Nanobody changes on the helical face of a Rokubacteria UPF0033 protein

The surface covered by this nanobody was formed by two helical stretches and nearby loops of a UPF0033 domain-containing protein from unclassified Candidatus Rokubacteria. It combined a hydrophobic patch of proline, valine and phenylalanine with several charged side chains. All structures and outcomes here were computed from models of the interface, not measured.

Target sequence: MVSAAHRTLDCRDRLCPGPVVEVSKAMRTLGLNEVLEVLATDPGFVPDIQAFSKRTGHALLAVESLDDGFRALIRRGQ

Starting nanobody sequence: QVQLQESGGGLVQAGGSLRLSCAASGSISSIDIYGWYRQAPGKQRELVAVIYDNVDAYADSVKGRFTISRDNAKNTVYLQMDSLRPEDTAVYYCNAEILDYGTRQYWGQGTQVTVSS

The two are predicted to dock like this:
């Protein structure tokens, strides 16, 4: 499956809950079914983005650990 | 054009609870994000809790102890603070953000929370 991110949001070096707030803002700029790539370093980002996906209905497609943090793909839902 | 009025601060013993209130008035129909910030003497203001859409999120230092909520009928946002610790001592500020064109932020005057050991 190929990543089809339509926008990349760089939240590295931001402390929680800052990154998930920035994700929420960025999602408002995406069209339905478009994908946001998010980069973060605070470990608290993982549970925050999972909760965001559950509460909003935006689909969390992937969360990956990287050498320098985390990468998430989230698709705008209705 | 948005006014925010905090209330509910005070002195409380460690382990205790407080509920802060933030009443919003004025041109409030467009508010997208509410947040609570705090600032202790000599420290930078930090985001403590935020509520937007159907999501609430918290600083790591308060997860499991603080809960943000809103009552849309009263245009009021709350911060329930449980299991308070002396390090929670700070001035707490309500913040509202409108995202309709260039970010606009509005701040309350702040309410003091003091947690004694």
């Amino acid at each position: 499956m190929v990543s089809a991110a339509h926008r990349t949001l760089d939240c590295r070096d931001r402390l929680c809950p800052g990154p998930v707030v920035e994700v929420s803002k960025a999602m408002r700029t995406l069209g339905l079914n478009e994908v946001l790539e998010v980069l973060a370093t605070d470990p608290g980002f993982v549970p925050d983005i999972q909760a965001f996906s559950k509460r909003t209905g935006h689909a969390l497609l992937a969360v990956e650990s990287l050498d320098d943090g985390f990468r998430a793909l989230i698709r705008r839902g209705q | 054009q948005v006014q925010l009025q905090e209330s509910g601060g005070g002195l409380v013993q460690a382990g205790g609870s407080l509920r802060l209130s933030c009443a919003a008035s004025g041109s409030i129909s467009s508010i997208d994000i509410y947040g609570w910030y705090r600032q202790a003497p000599g420290k930078q203001r930090e985001l403590v809790a935020v509520i937007y859409d159907n999501v609430d999120a918290y600083a790591d230092s308060v997860k499991g102890r603080f809960t943000i909520s809103r009552d849309n009928a009263k245009n009021t946002v709350y911060l329930q603070m449980d299991s308070l610790r002396p390090e929670d001592t700070a001035v707490y500020y309500c913040n509202a953000e409108i995202l309709d064109y260039g970010t606009r932020q509005y701040w309350g005057q702040g309410t003091q929370v003091t947690v004694s050991s």

Numbering runs sequentially along each chain, not by an antibody scheme. At the start, the nanobody's L47, V50, Y52, V55 and A57 covered target P17, V20, V21 and F52. Its D32, D56, K63 and E97 formed salt bridges with target R28, R55, D48 and K25, respectively. Each mutant was made from and compared with the reference, meaning the best design so far.

The first mutant changed Y to F at CDR2 position 58, and predicted binding was essentially unchanged. Both rings only grazed target C16 and P17, so the hydroxyl probably contributed little. The starting design remained the reference.

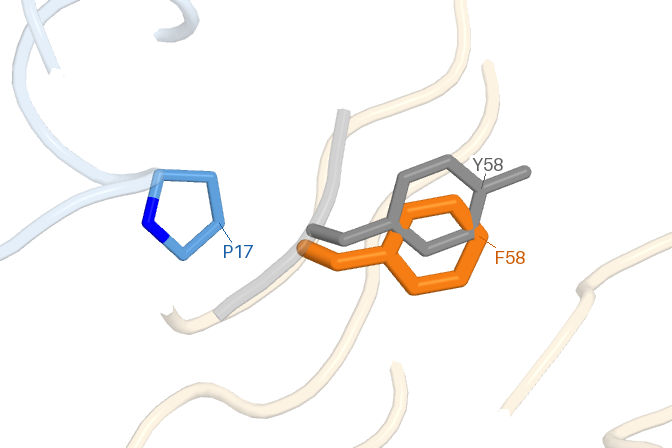
Y to F at position 58 near target P17, with the old side chain gray, the new one orange and target residues blue. These views use one predicted model apiece and draw its polar contacts as dashes; some don't hold up in repeat predictions, and the text doesn't count them.

Changing D to I at position 53 and D to N at 56 in CDR2, with L to F at 99 in CDR3, lowered predicted affinity. Nanobody D53 had lain near target S24 and R28, D56 had paired with target R55, and L99 had rested against target K25 and R28. The mutant could not be placed reliably and was dropped. Removing acids from beside a basic surface may have hurt, but the changes were not separated.

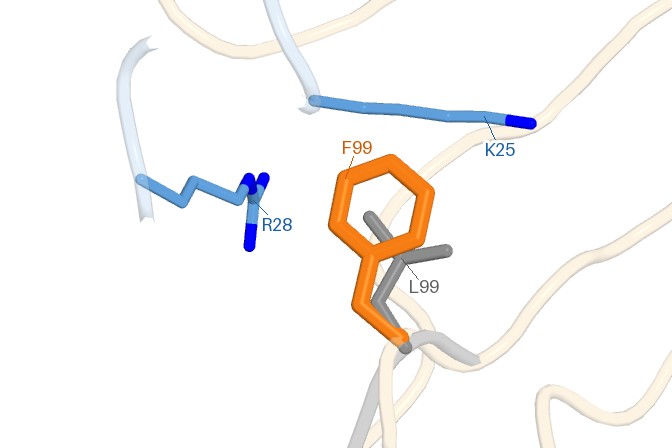
L to F at position 99, overlaid on the reference pose, with target K25 and R28.

Y to F at position 52 together with E to I at 97 was computed to be unfavorable. Nanobody Y52 had lain against target V20, S24 and F52, while E97 in CDR3 had paired with target K25. Isoleucine cannot make that salt bridge, a plausible cost, although the mutant's uncertain placement left this unconfirmed. Neither change was kept.

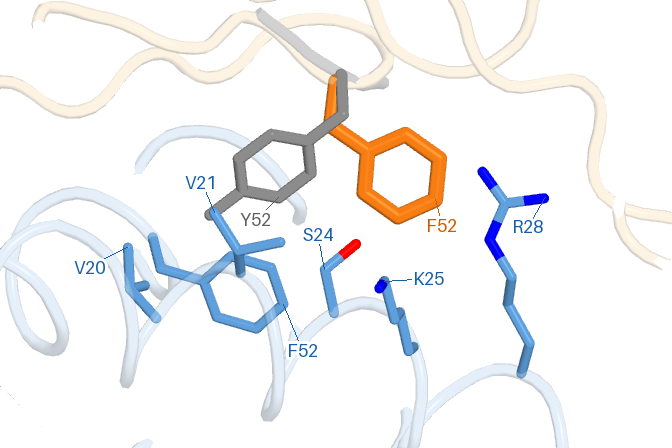
Y to F at position 52, overlaid on the reference pose, with target V20, V21, S24, K25, R28 and F52.

With I to D at CDR1 position 33 and A to V at CDR2 position 59, computed binding went down. Nanobody I33 had leaned on target K25, and A59 had only brushed target C16 and P17. An aspartate might pair with lysine, but it offers little nonpolar surface to the lysine's long stem. No dependable complex emerged to test that idea, and the reference stood.

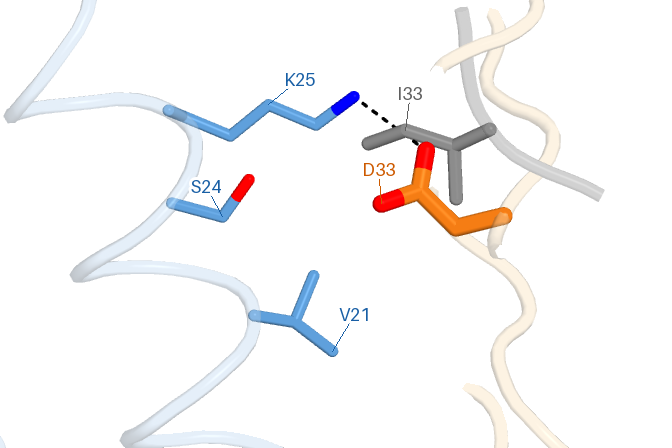
I to D at position 33, with target V21, S24 and K25.

Y to H at position 52 and A to L at 57, both in CDR2, left predicted binding about the same. The histidine hydrogen-bonded to target S24 but gave up the tyrosine's contacts with target V20 and F52. The leucine reached beyond target P17 to V20 and V21, while nanobody V50 lost P17. Gains and losses may have cancelled, and the pair was not retained.

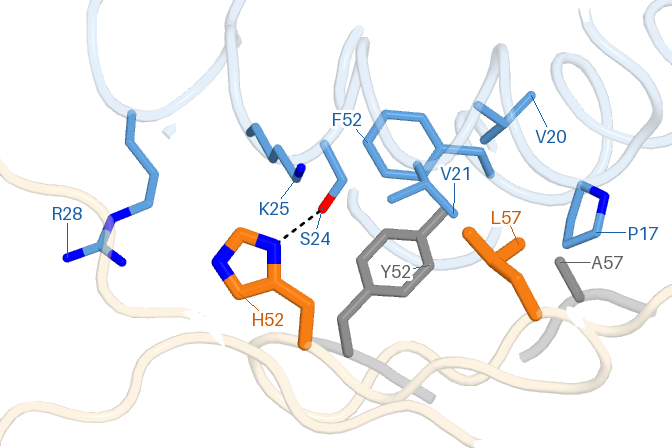
Y to H at position 52 and A to L at 57, with target residues including P17, V20, V21 and S24.

The next mutant combined I to W at position 33, Y to E at 52 and E to Y at 97, and its predicted affinity was lower. It put a bulky ring where I33 had met target K25, brought charge toward the hydrophobic patch, and removed the acid paired with K25. Any of these could have mattered. The binding geometry was unresolved, and the mutant was set aside.

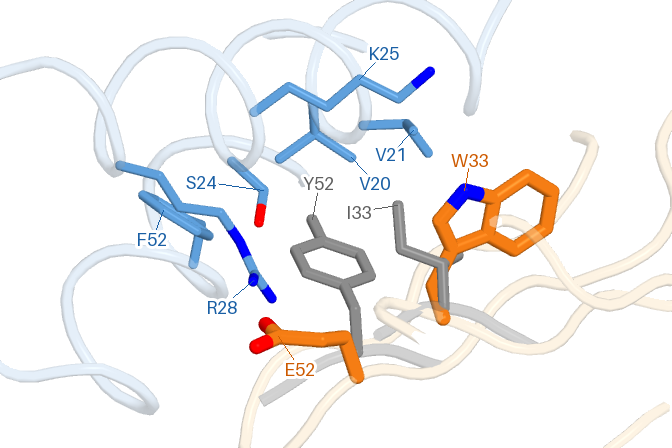
I to W at position 33 and Y to E at 52, overlaid on the reference pose, with target residues including V20, K25 and F52.

Predicted binding was reduced by V to R at position 55 with L to P at 99. Nanobody V55 had sat against target F52 and R55, so an arginine there risked meeting a like charge. Proline could have distorted CDR3 where L99 had touched target K25 and R28. Both explanations remained inferences, since the model settled on no clear arrangement, and neither change was adopted.

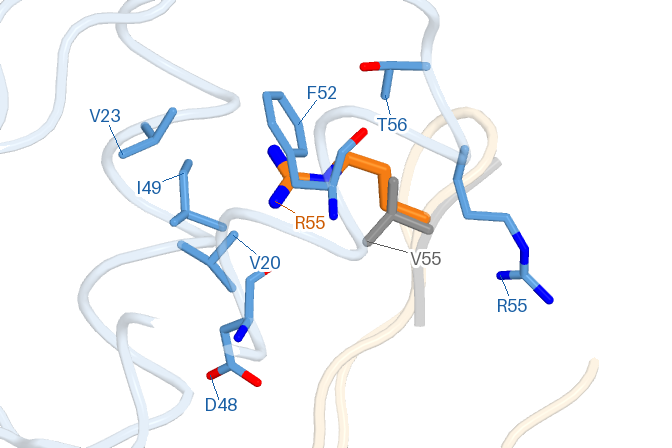
V to R at position 55, overlaid on the reference pose, with target residues including D48, F52 and R55.

Changing Y to V at position 52 and N to L at 54 made predicted affinity much higher. The valine only skimmed target S24, replacing the tyrosine's broad contact. The leucine kept the backbone hydrogen bond to target R55 without the asparagine's packing, and nanobody D53, between the two changes, gained a hydrogen bond to target S24. CDR2 may have seated differently, though neither change could be credited alone. This mutant became the reference.

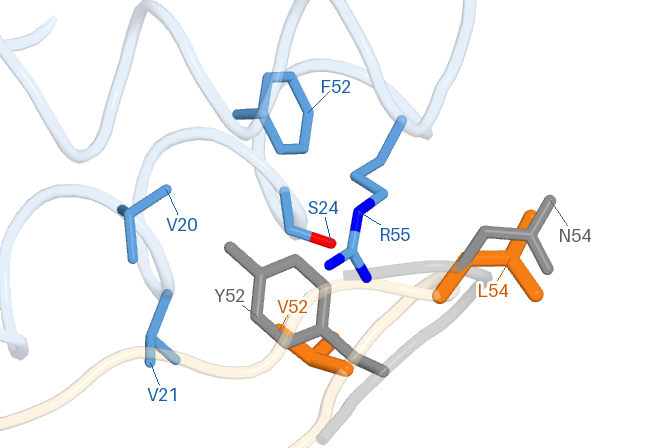
Y to V at position 52 and N to L at 54, with target V20, V21, S24, F52 and R55.

L to F at position 54 with E to P at 97 was computed to be strongly unfavorable. Nanobody L54 had bonded to target R55 through its backbone, an interaction that needs no large ring. Proline removed the acid facing target K25 and may also have strained CDR3. The mutant had no trustworthy placement and was discarded.

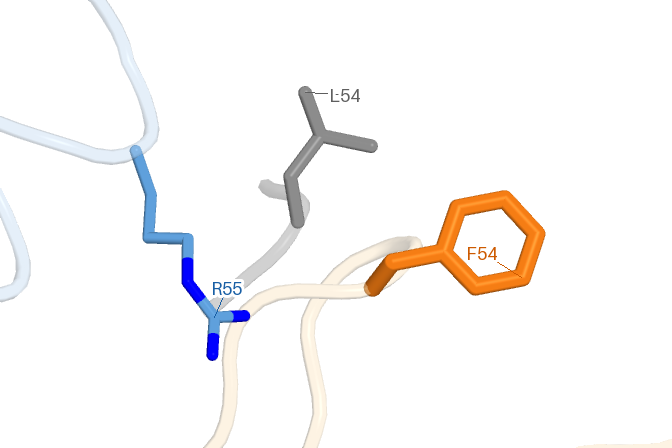
L to F at position 54, overlaid on the reference pose, with target R55.

Computed binding went down with L to G at position 54 and V to G at 55. Both glycines made only faint contact with target R55. The backbone hydrogen bond and the valine's packing against target F52 and R55 were gone, although nanobody I33 regained contact with target K25. Adjacent glycines may have left the loop too flexible and with too little nonpolar surface. The reference was kept.

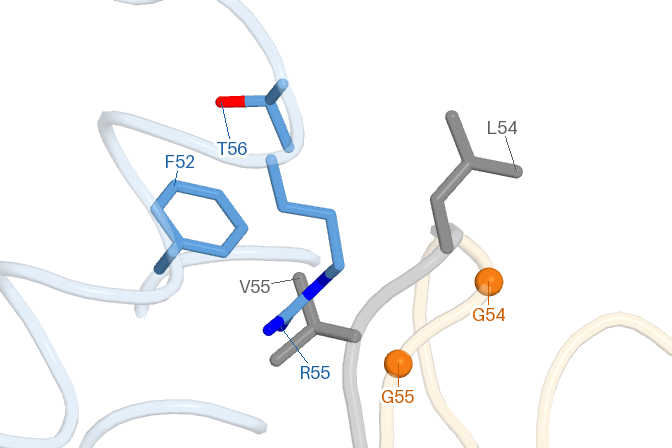
L to G at position 54 and V to G at 55, with target F52, R55 and T56.

Another mutant carried L to G at position 54, V to G at 55 and A to F at 57, and predicted binding was greatly reduced. In the reference, A57 had just reached target P17, V20 and D48. A large ring there evidently failed to make up for the glycines. The complex was too uncertain to show why, and these changes were not taken forward.

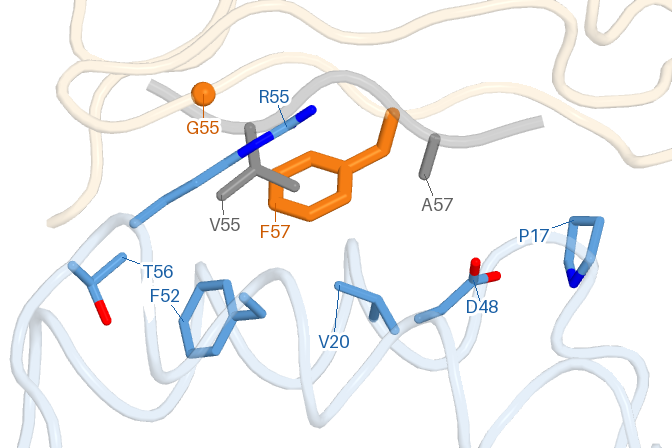
V to G at position 55 and A to F at 57, with target P17, V20, D48, F52, R55 and T56.

On its own, A to F at position 57 left predicted binding effectively unchanged. The ring settled against target P17, V20, D48 and F52, and nanobody I33 touched target K25 again, but nanobody V55 lost its contact with target F52. The ring seemed partly to take over a neighbor's role. Alanine stayed in the reference.

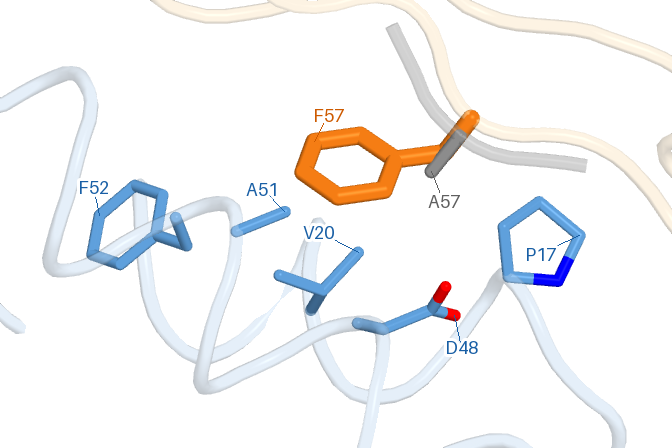
A to F at position 57, with target P17, V20, D48, A51 and F52.

L to G at position 54, made alone, improved predicted binding. The backbone hydrogen bond to target R55 persisted, so the contacts did not explain the gain. Glycine may have allowed a more relaxed turn. The result also suggested that the double-glycine mutant had suffered from losing V55. This became the new reference.

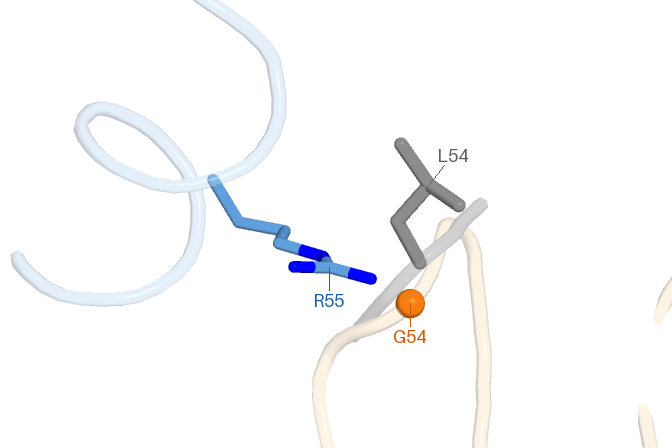
L to G at position 54, with target R55.

With V to F at position 52 and V to G at 55, predicted affinity held roughly level. Nanobody V52 had by now been touching target V21, and the ring extended this to target V20, S24 and F52. The glycine gave up the valine's packing against target A51, F52 and R55, while nanobody D53 lost target F52 and G54 lost its hydrogen bond. The ring may have offset those losses, but the mutant did not replace the reference.

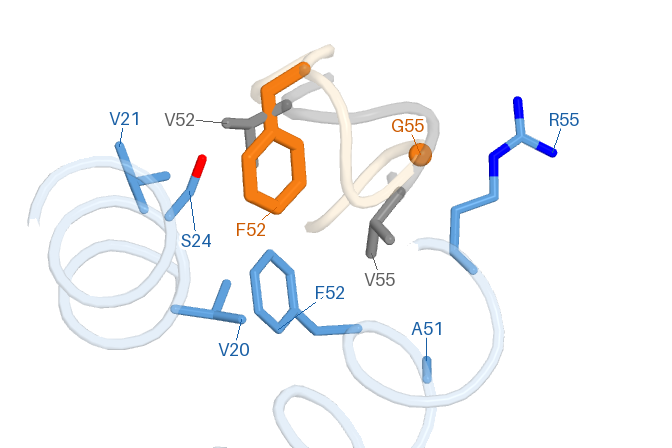
V to F at position 52 and V to G at 55, with target V20, V21, S24, A51, F52 and R55.

Combining I to T at CDR1 position 28, V to G at 55 and A to F at 57 sent computed binding sharply down. Nanobody I28 had made no lasting target contact, whereas V55 had covered target A51, F52 and R55. The mutant's position on the target was indeterminate, as with the earlier one carrying G54, G55 and F57, which pointed to that shared combination. It was not kept.

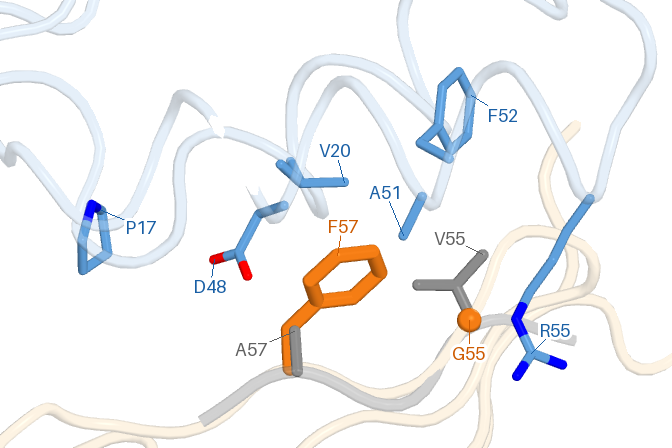
V to G at position 55 and A to F at 57, with target P17, V20, D48, A51, F52 and R55.

D to E at position 56 was computed to be about neutral, and the reference stood. The starting salt bridge from nanobody D56 to target R55 was already absent in this reference, and the longer acid found no stable partner either.

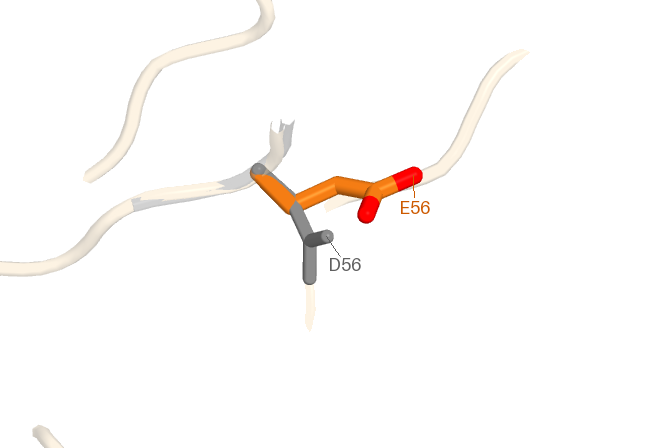
D to E at position 56, with no target residue close enough to be drawn.

S to R at CDR1 position 30, V to I at 55 and D to E at 56 together gave higher predicted affinity. The isoleucine met the same target residues as the valine, A51, F52 and R55, and its extra carbon may have filled that site better. Positions 30 and 56 made no persistent target contact before or after. Because E56 alone had been neutral, the gain probably involved I55, R30 or the combination. All three changes were kept.

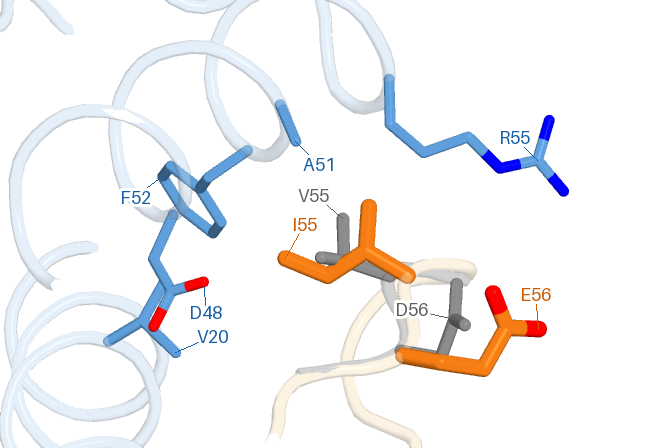
V to I at position 55 and D to E at 56, with target V20, D48, A51, F52 and R55.

That mutant was the best design overall, with a confidently modelled interface and much higher predicted affinity than the start. It differed from the starting nanobody by R30, V52, G54, I55 and E56.

Final nanobody sequence: QVQLQESGGGLVQAGGSLRLSCAASGSISRIDIYGWYRQAPGKQRELVAVIVDGIEAYADSVKGRFTISRDNAKNTVYLQMDSLRPEDTAVYYCNAEILDYGTRQYWGQGTQVTVSS

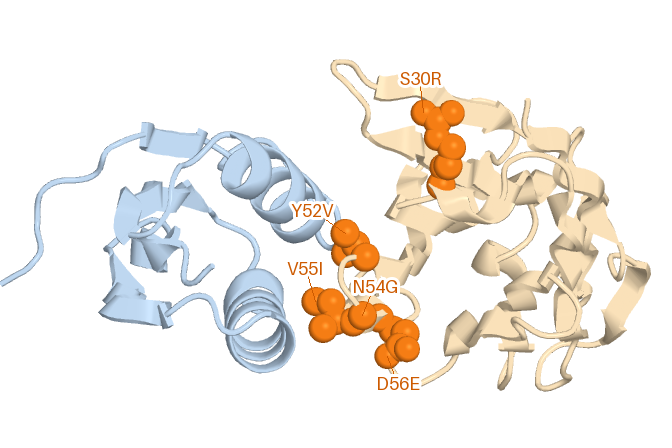
The whole final complex, with the target pale blue, the nanobody pale orange and side chains that differ from the start as orange spheres.

The predictions favored a binder centered on CDR2. The best arrangement had valine at 52, an aspartate at 53 reaching target S24 and R28, a glycine at 54 whose backbone bonded to target R55, and a branched hydrophobic side chain at 55 against target A51, F52 and R55. Around this, nanobody L47 and V50 covered target P17, L99 lay against target K25 and R28, and the acids D32 and E97 paired with R28 and K25. Every mutant that replaced E97 had reduced predicted binding, though always alongside other changes. Larger side chains at 57 added contact without a computed gain. The predictions argued against consecutive glycines at 54 and 55, especially with phenylalanine at 57, and more tentatively against positive charge at 55 or proline at 97 or 99.